Designing a minibinder against 6-carboxy-5,6,7,8-tetrahydropterin synthase

The surface this binder covers, on bacterial 6-carboxy-5,6,7,8-tetrahydropterin synthase, is a patch of helices and loops where proline and aromatic side chains lie among charged ones. All structures and binding outcomes here come from a model, with nothing measured in the lab.

Target sequence: MFTVIKRMEISASHKLVLPYRSKCASLHGHNWIITVYCRSSRLNSEGMVVDFTRIKEVVTEKLDHQNLNEVLPFNPTAENIARWVCKQIPQCYKVEVQESEGNIVIYEKDRTEDEKE

Starting binder, 64 residues: NEEIKEKIKGMNDVEFMKFLTRMFKRNARKLLKKKGKKDIDDFDIWFEFQEEFPELRREWRKLQ

This is the structural model for those sequences.
Amino acid sequence: MFTVIKRMEISASHKLVLPYRSKCASLHGHNWIITVYCRSSRLNSEGMVVDFTRIKEVVTEKLDHQNLNEVLPFNPTAENIARWVCKQIPQCYKVEVQESEGNIVIYEKDRTEDEKE
Amino acid sequence: NEEIKEKIKGMNDVEFMKFLTRMFKRNARKLLKKKGKKDIDDFDIWFEFQEEFPELRREWRKLQ
Repeated sequence: MFTVIKRMEISASHKLVLPYRSKCASLHGHNWIITVYCRSSRLNSEGMVVDFTRIKEVVTEKLDHQNLNEVLPFNPTAENIARWVCKQIPQCYKVEVQESEGNIVIYEKDRTEDEKE
Repeated sequence: NEEIKEKIKGMNDVEFMKFLTRMFKRNARKLLKKKGKKDIDDFDIWFEFQEEFPELRREWRKLQ
């Protein structure tokens, strides 16, 4: 079993669509740190679990330098972003999203019989 | 189509997001059931139609 980890920084703005008053409901920006955890018992024909460059492209092409409310189909909480990133990469089992210093969300796939090897 | 445009004209962002989610819920359930997924949450709806939601939101914003 091989595990690969890719840590990336993106710059993006968001606001949270909330039914109550909050500073998060106004458009504001973060330097997001996104860490993607992928694993496989098999390597591809190039000897990789997944190409680190592919992980970066999948994440940054959609999110970097963007207004997340414009490009994503949901309220762009750190939780929703983490889940969305994880679903972009088949080998991904865990994503960590740091919105700002001290504000960290981790999404982990639950292991099921359908997801075993 | 024109009836939908009139209905959504007066909505705010929260209302419009709920409206879109509800509009696609039935279709998302049908598609995901074919893939073996019986229980879906709103994220499943958003992800299944992730190309459509931003486009529809842009079109809605033009009506405002």

Each variant is compared with the parent, the best design so far. Substitutions are always in the binder.

What does P54L do? In the binder's third helix, P54 rests against target P73. Prediction: the variant scores above the starting design and becomes the parent. L54 reaches target V71 and L72 as well as P73, although binder W46 loses touch with P73. Leucine probably covers more of this nonpolar patch and suits a helix better than proline.

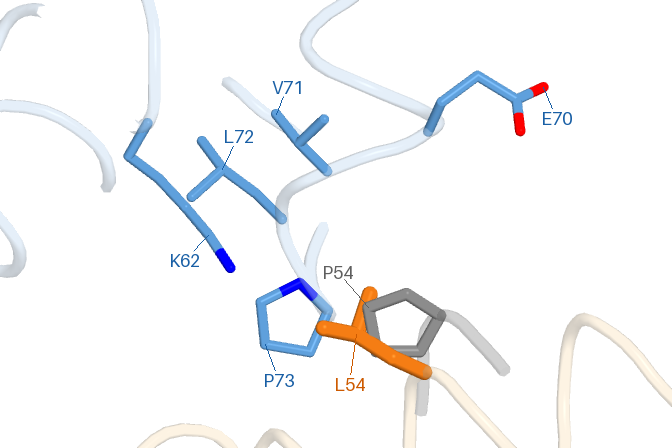
P54L beside target V71, L72 and P73, with the old side chain gray, the new one orange and the target blue. Only one of the repeated predictions is pictured each time, with dashes for its possible hydrogen bonds; a bond that most other predictions lack is treated as absent in the text.

How about F43L with L54N? Binder F43, also in helix 3, nestles among target F74, N80, R83, W84 and K87, while L54 covers target V71 to P73. Prediction: the pair is far less likely to bind, by the model, which cannot place it reliably. Weakening two hydrophobic contacts at once may be the cause.

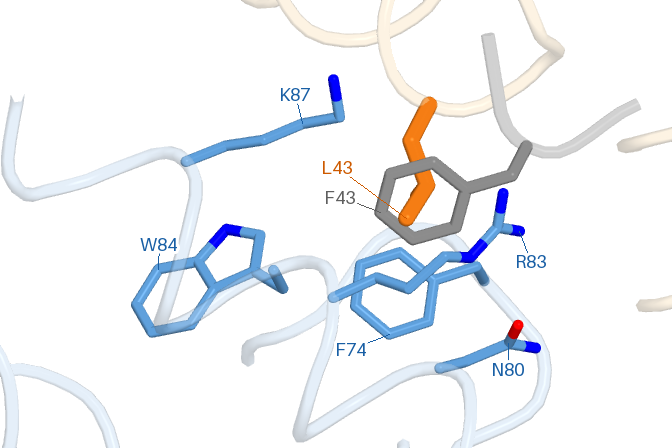
F43L among target F74, N80, R83, W84 and K87.

What follows from K37Y, D41I and F47K? In a binder loop, K37 pairs with target E113 and sits near the like-charged R83, which forms a salt bridge with binder D41. F47, in helix 3, lies against target W84 and K87. Prediction: this scores far below the parent, with no dependable binding geometry. Removing two salt bridges and putting lysine beside a target lysine could each contribute.

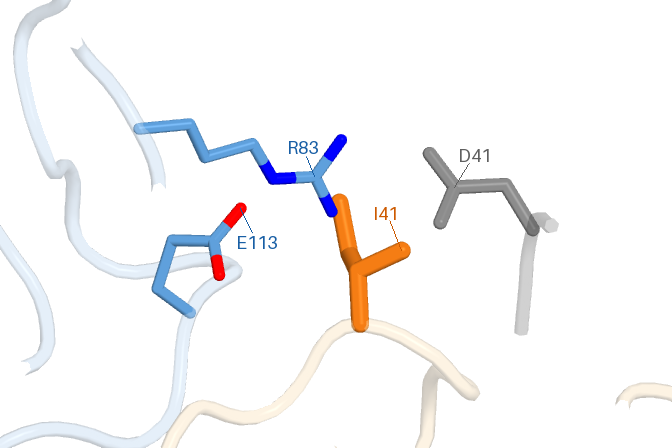
D41I near target R83 and E113, overlaid on the parent's pose.

And K37F alone? The binder's lysine has both an attraction to target E113 and a possible repulsion from R83. Prediction: a weaker binder is expected. F37 finds no stable contact, suggesting that the salt bridge outweighs the repulsion in this parent.

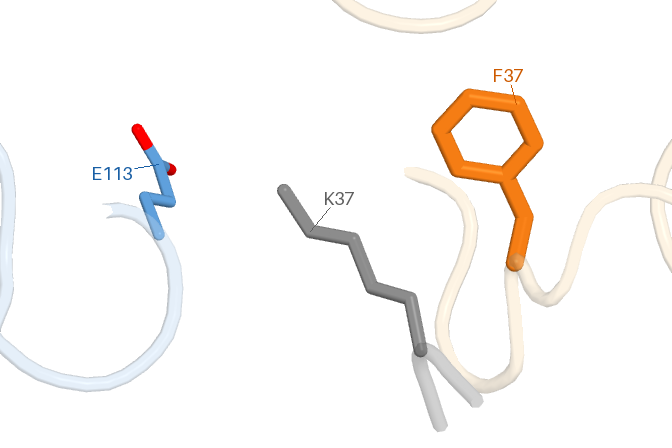
K37F with target E113.

What happens with D41N? It keeps the shape of the binder's aspartate but removes the charge that pairs with target R83. Prediction: modelled affinity decreases. N41 only grazes R83, and binder D44 loses its own bridge to that arginine, so the charge seems to hold this corner together.

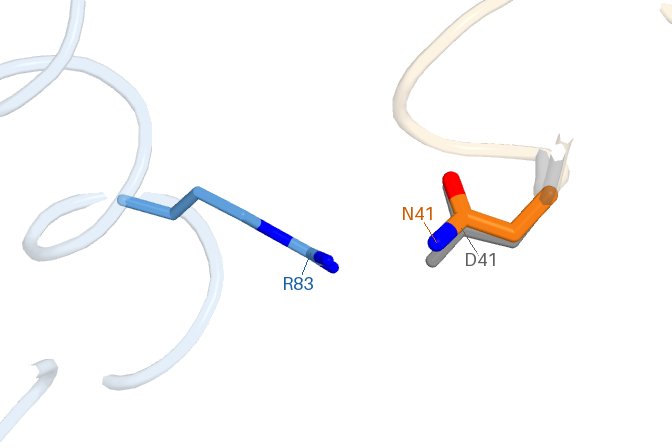
D41N beside target R83.

Next, what about M17D, L54Y and R57Y? Binder M17, in helix 2, touches target F74. L54 covers target V71 to P73, and R57, in helix 3, hydrogen-bonds to the backbone of target N69, E70 and L72. Prediction: the variant scores far below the parent, and its placement is uncertain. A charge beside F74 may be costly, as may two bulky rings along the loop.

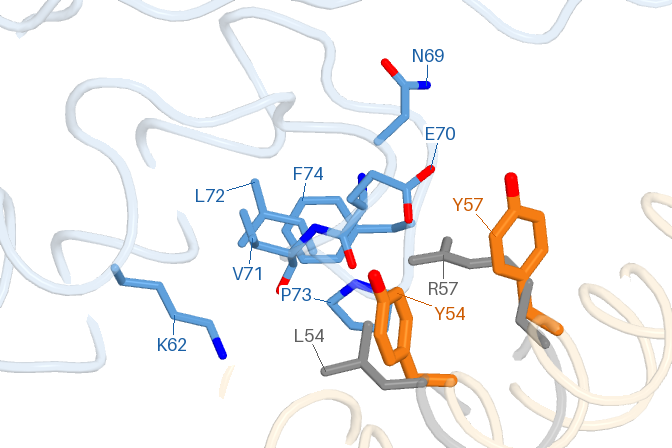
L54Y and R57Y by target N69 to F74, overlaid on the parent's pose.

How does F43W fare? It enlarges the binder ring that sits among target F74, N80, R83, W84 and K87. Prediction: it is less likely to bind, by the model. W43 keeps four of those neighbors but loses F74, which suggests that phenylalanine fits the site's shape better.

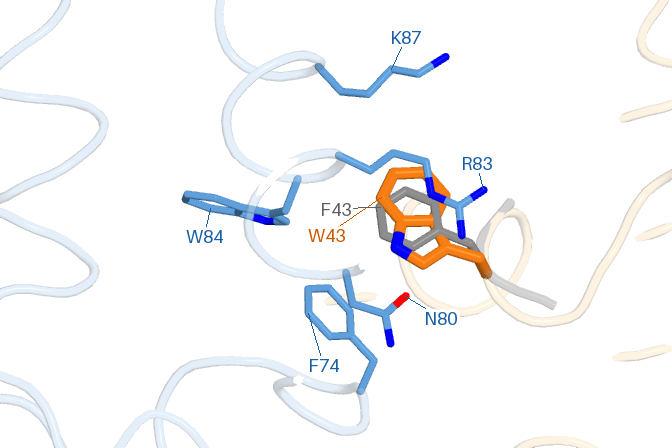
F43W among target F74, N80, R83, W84 and K87.

What comes of F43L, D44Y and W46L? In binder helix 3, F43 and W46 both touch target F74, while D44 pairs with target R83. Prediction: a much weaker binder is expected, and no trustworthy complex emerges. Losing two rings and a salt bridge plausibly removes too much of the interface.

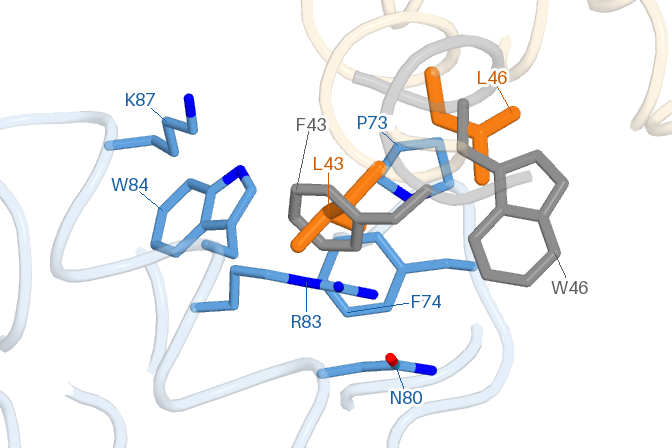
F43L and W46L around target F74, R83 and W84.

How do F43Q and W46M compare? They replace the same two binder rings at target F74 but leave D44 alone. Prediction: this also scores far below the parent, without a reliable docking position. Flexible side chains, one of them polar, are probably poor stand-ins for the aromatic pair.

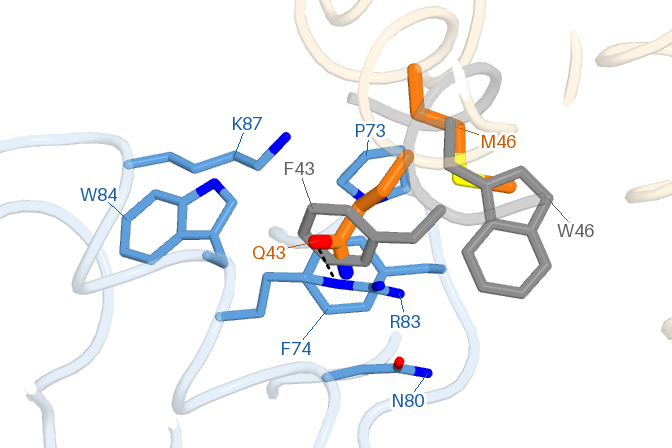
F43Q and W46M near target P73, F74 and W84.

What about M17W, F43A and R57E? Binder M17 and F43 both contact target F74, and R57 bonds to the backbone around target L72. Prediction: binding is far less likely, by the model, and the arrangement is unresolved. Alanine would leave the F43 site mostly empty and glutamate cannot donate arginine's hydrogen bonds, though neither effect is isolated.

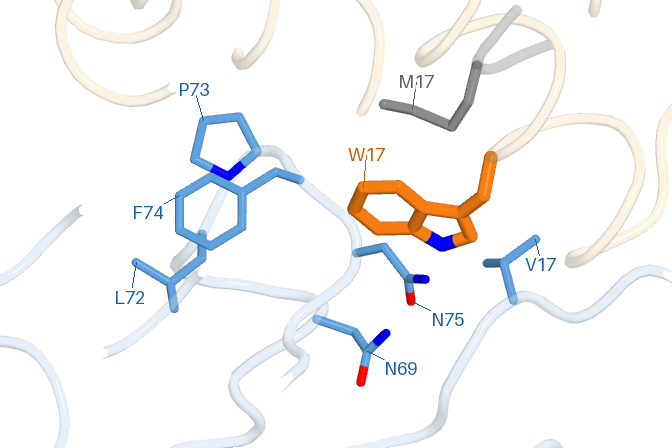
M17W near target V17, F74 and N75.

What do D13E, M23K and L31I do? All are in binder helix 2, where D13 just brushes target V17 and the other two have no lasting target contact. Prediction: computed affinity increases, and all three carry forward in the new parent. E13 forms a salt bridge with target K15 and lies against V17, while binder R57 adds contact with target P73. K23 and I31 stay off the interface. Glutamate's extra reach may help, but the three arrive together.

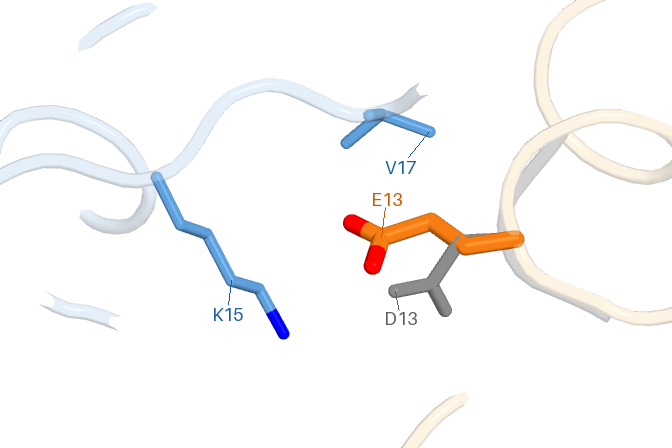
D13E beside target K15 and V17.

What is the effect of E13D, Q50E and F53L? Binder E13 pairs with target K15. In helix 3, Q50 and F53 touch target P73, and Q50 hydrogen-bonds to target W84. Prediction: the variant scores below the parent. E50 keeps its contacts and adds a bridge to target K62, and L53 still meets P73. However, D13 loses K15, and the contacts of binder V14 with target L18 and binder K37 with target E113 disappear, perhaps outweighing the gain.

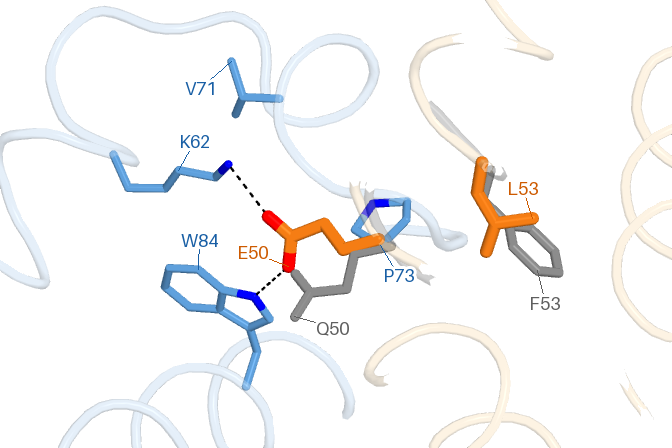
Q50E and F53L with target K62, P73 and W84.

How about A28G with R57L? Binder A28, in helix 2, is off the interface, while R57 touches target P73 and bonds to the backbone of N69 and L72. Prediction: modelled affinity is about unchanged, and the parent stays. L57 loses those bonds and only skims P73, but binder M17 gains contact with target V17, F74 and N75, which may compensate.

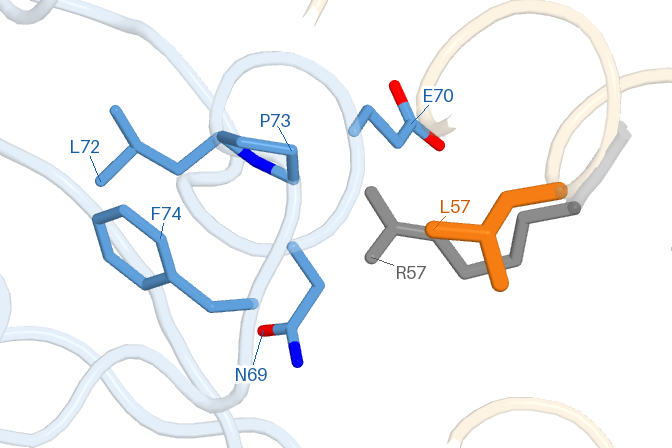
R57L near target N69, L72 and P73.

And A28G with L20Q? Neither of these helix 2 positions touches the target consistently. Prediction: the pair is expected to bind more strongly and becomes the parent. Both stay off the interface, yet binder M17 again settles against target V17, F74 and N75, while binder V14 leaves target L18 and binder K37 no longer sits near target R83. Since both A28G variants show the M17 contacts, glycine may let helix 2 shift, but the gain cannot be assigned to either substitution.

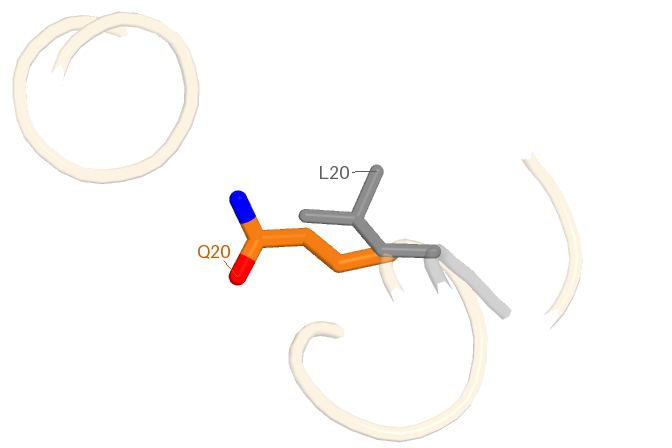
L20Q, with no target residue close enough to draw.

What does E13D do by itself? It shortens the binder side chain that meets target K15 and V17. Prediction: the variant scores below the parent. D13 keeps both contacts, so they do not explain the drop, though glutamate's greater length and helix preference might.

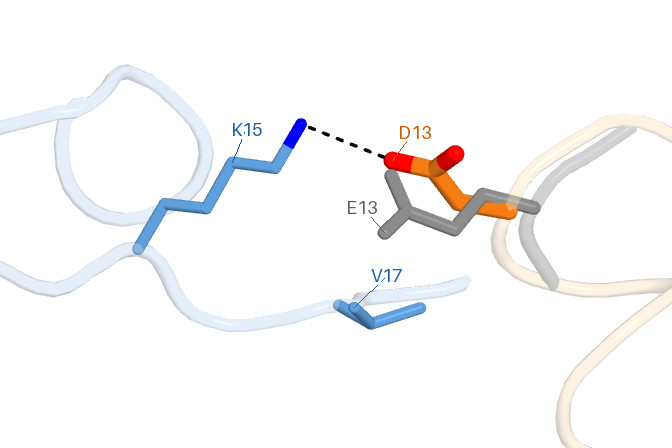
E13D with target K15 and V17.

What happens with F43M, F53M and L54Y? Binder F43 occupies the site between target F74 and W84, while F53 and L54 share target P73. Prediction: computed affinity decreases sharply. Both methionines keep the old contacts, and Y54 adds hydrogen bonds to target K62 and the V71 backbone. Binder D41 and D44, however, lose target R83, with D44 turning to target K87, and binder F47 moves from K87 to target Q88. That rearrangement may cost more than the new bonds supply.

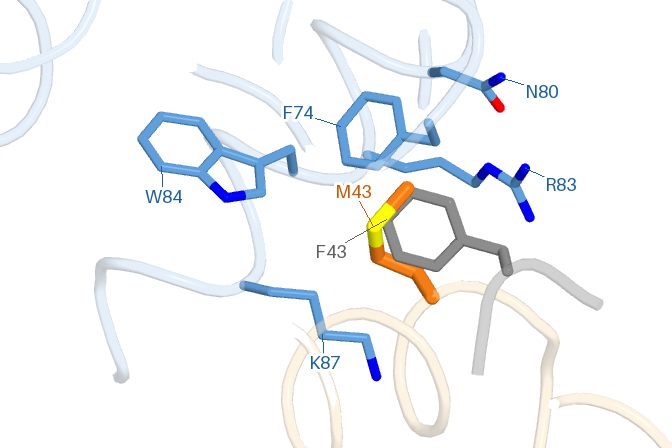
F43M among target F74, N80, R83, W84 and K87.

How do E13L, V14I and L54R fare? Binder E13 pairs with target K15, its neighbor V14 touches target V17 and P19, and L54 covers target V71 to P73. Prediction: a far weaker binder is expected, with no credible placement. Deleting a salt bridge and putting a charge on a nonpolar patch are both plausible causes.

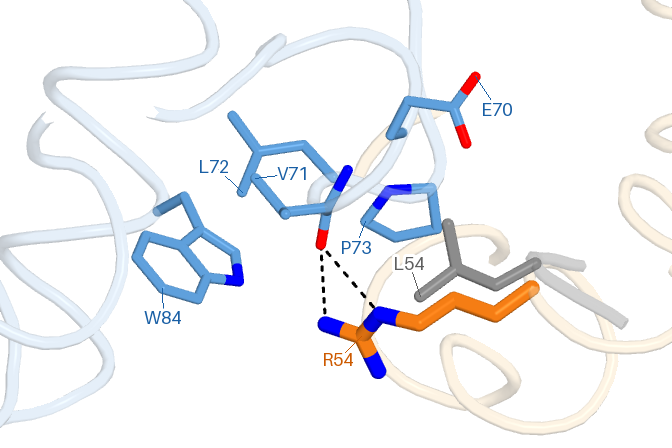
L54R near target V71, L72 and P73.

The best design overall carries D13E, L20Q, M23K, A28G, L31I and P54L. It scores far above the starting design, and the model is confident about its interface.

Final binder: NEEIKEKIKGMNEVEFMKFQTRKFKRNGRKILKKKGKKDIDDFDIWFEFQEEFLELRREWRKLQ

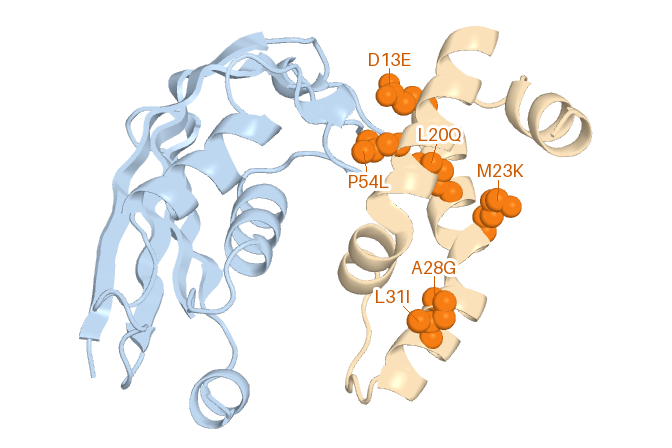
The final complex, with the target pale blue, the binder pale orange and the changed side chains as orange spheres.

The predictions favor a hydrophobic center on this target. Binder F43 sits between target F74 and W84, flanked by W46 and F47, while L54 covers target V71 to P73 and F53 adds to the contact with P73. Phenylalanine is preferred to tryptophan at 43, and leucine to proline at 54. From helix 2, binder V14 and M17 cover target V17.

Around that center, they favor acidic binder side chains facing basic target ones: D41 and D44 at R83, and glutamate rather than aspartate at 13, facing K15. Binder Q50 and R57 supply hydrogen bonds, although R57 can be replaced in one combination without a net loss. Avoid neutralizing D41. Smaller side chains at 43, and polar or bulky ones at 54, also look unfavorable, though they appear only alongside other substitutions.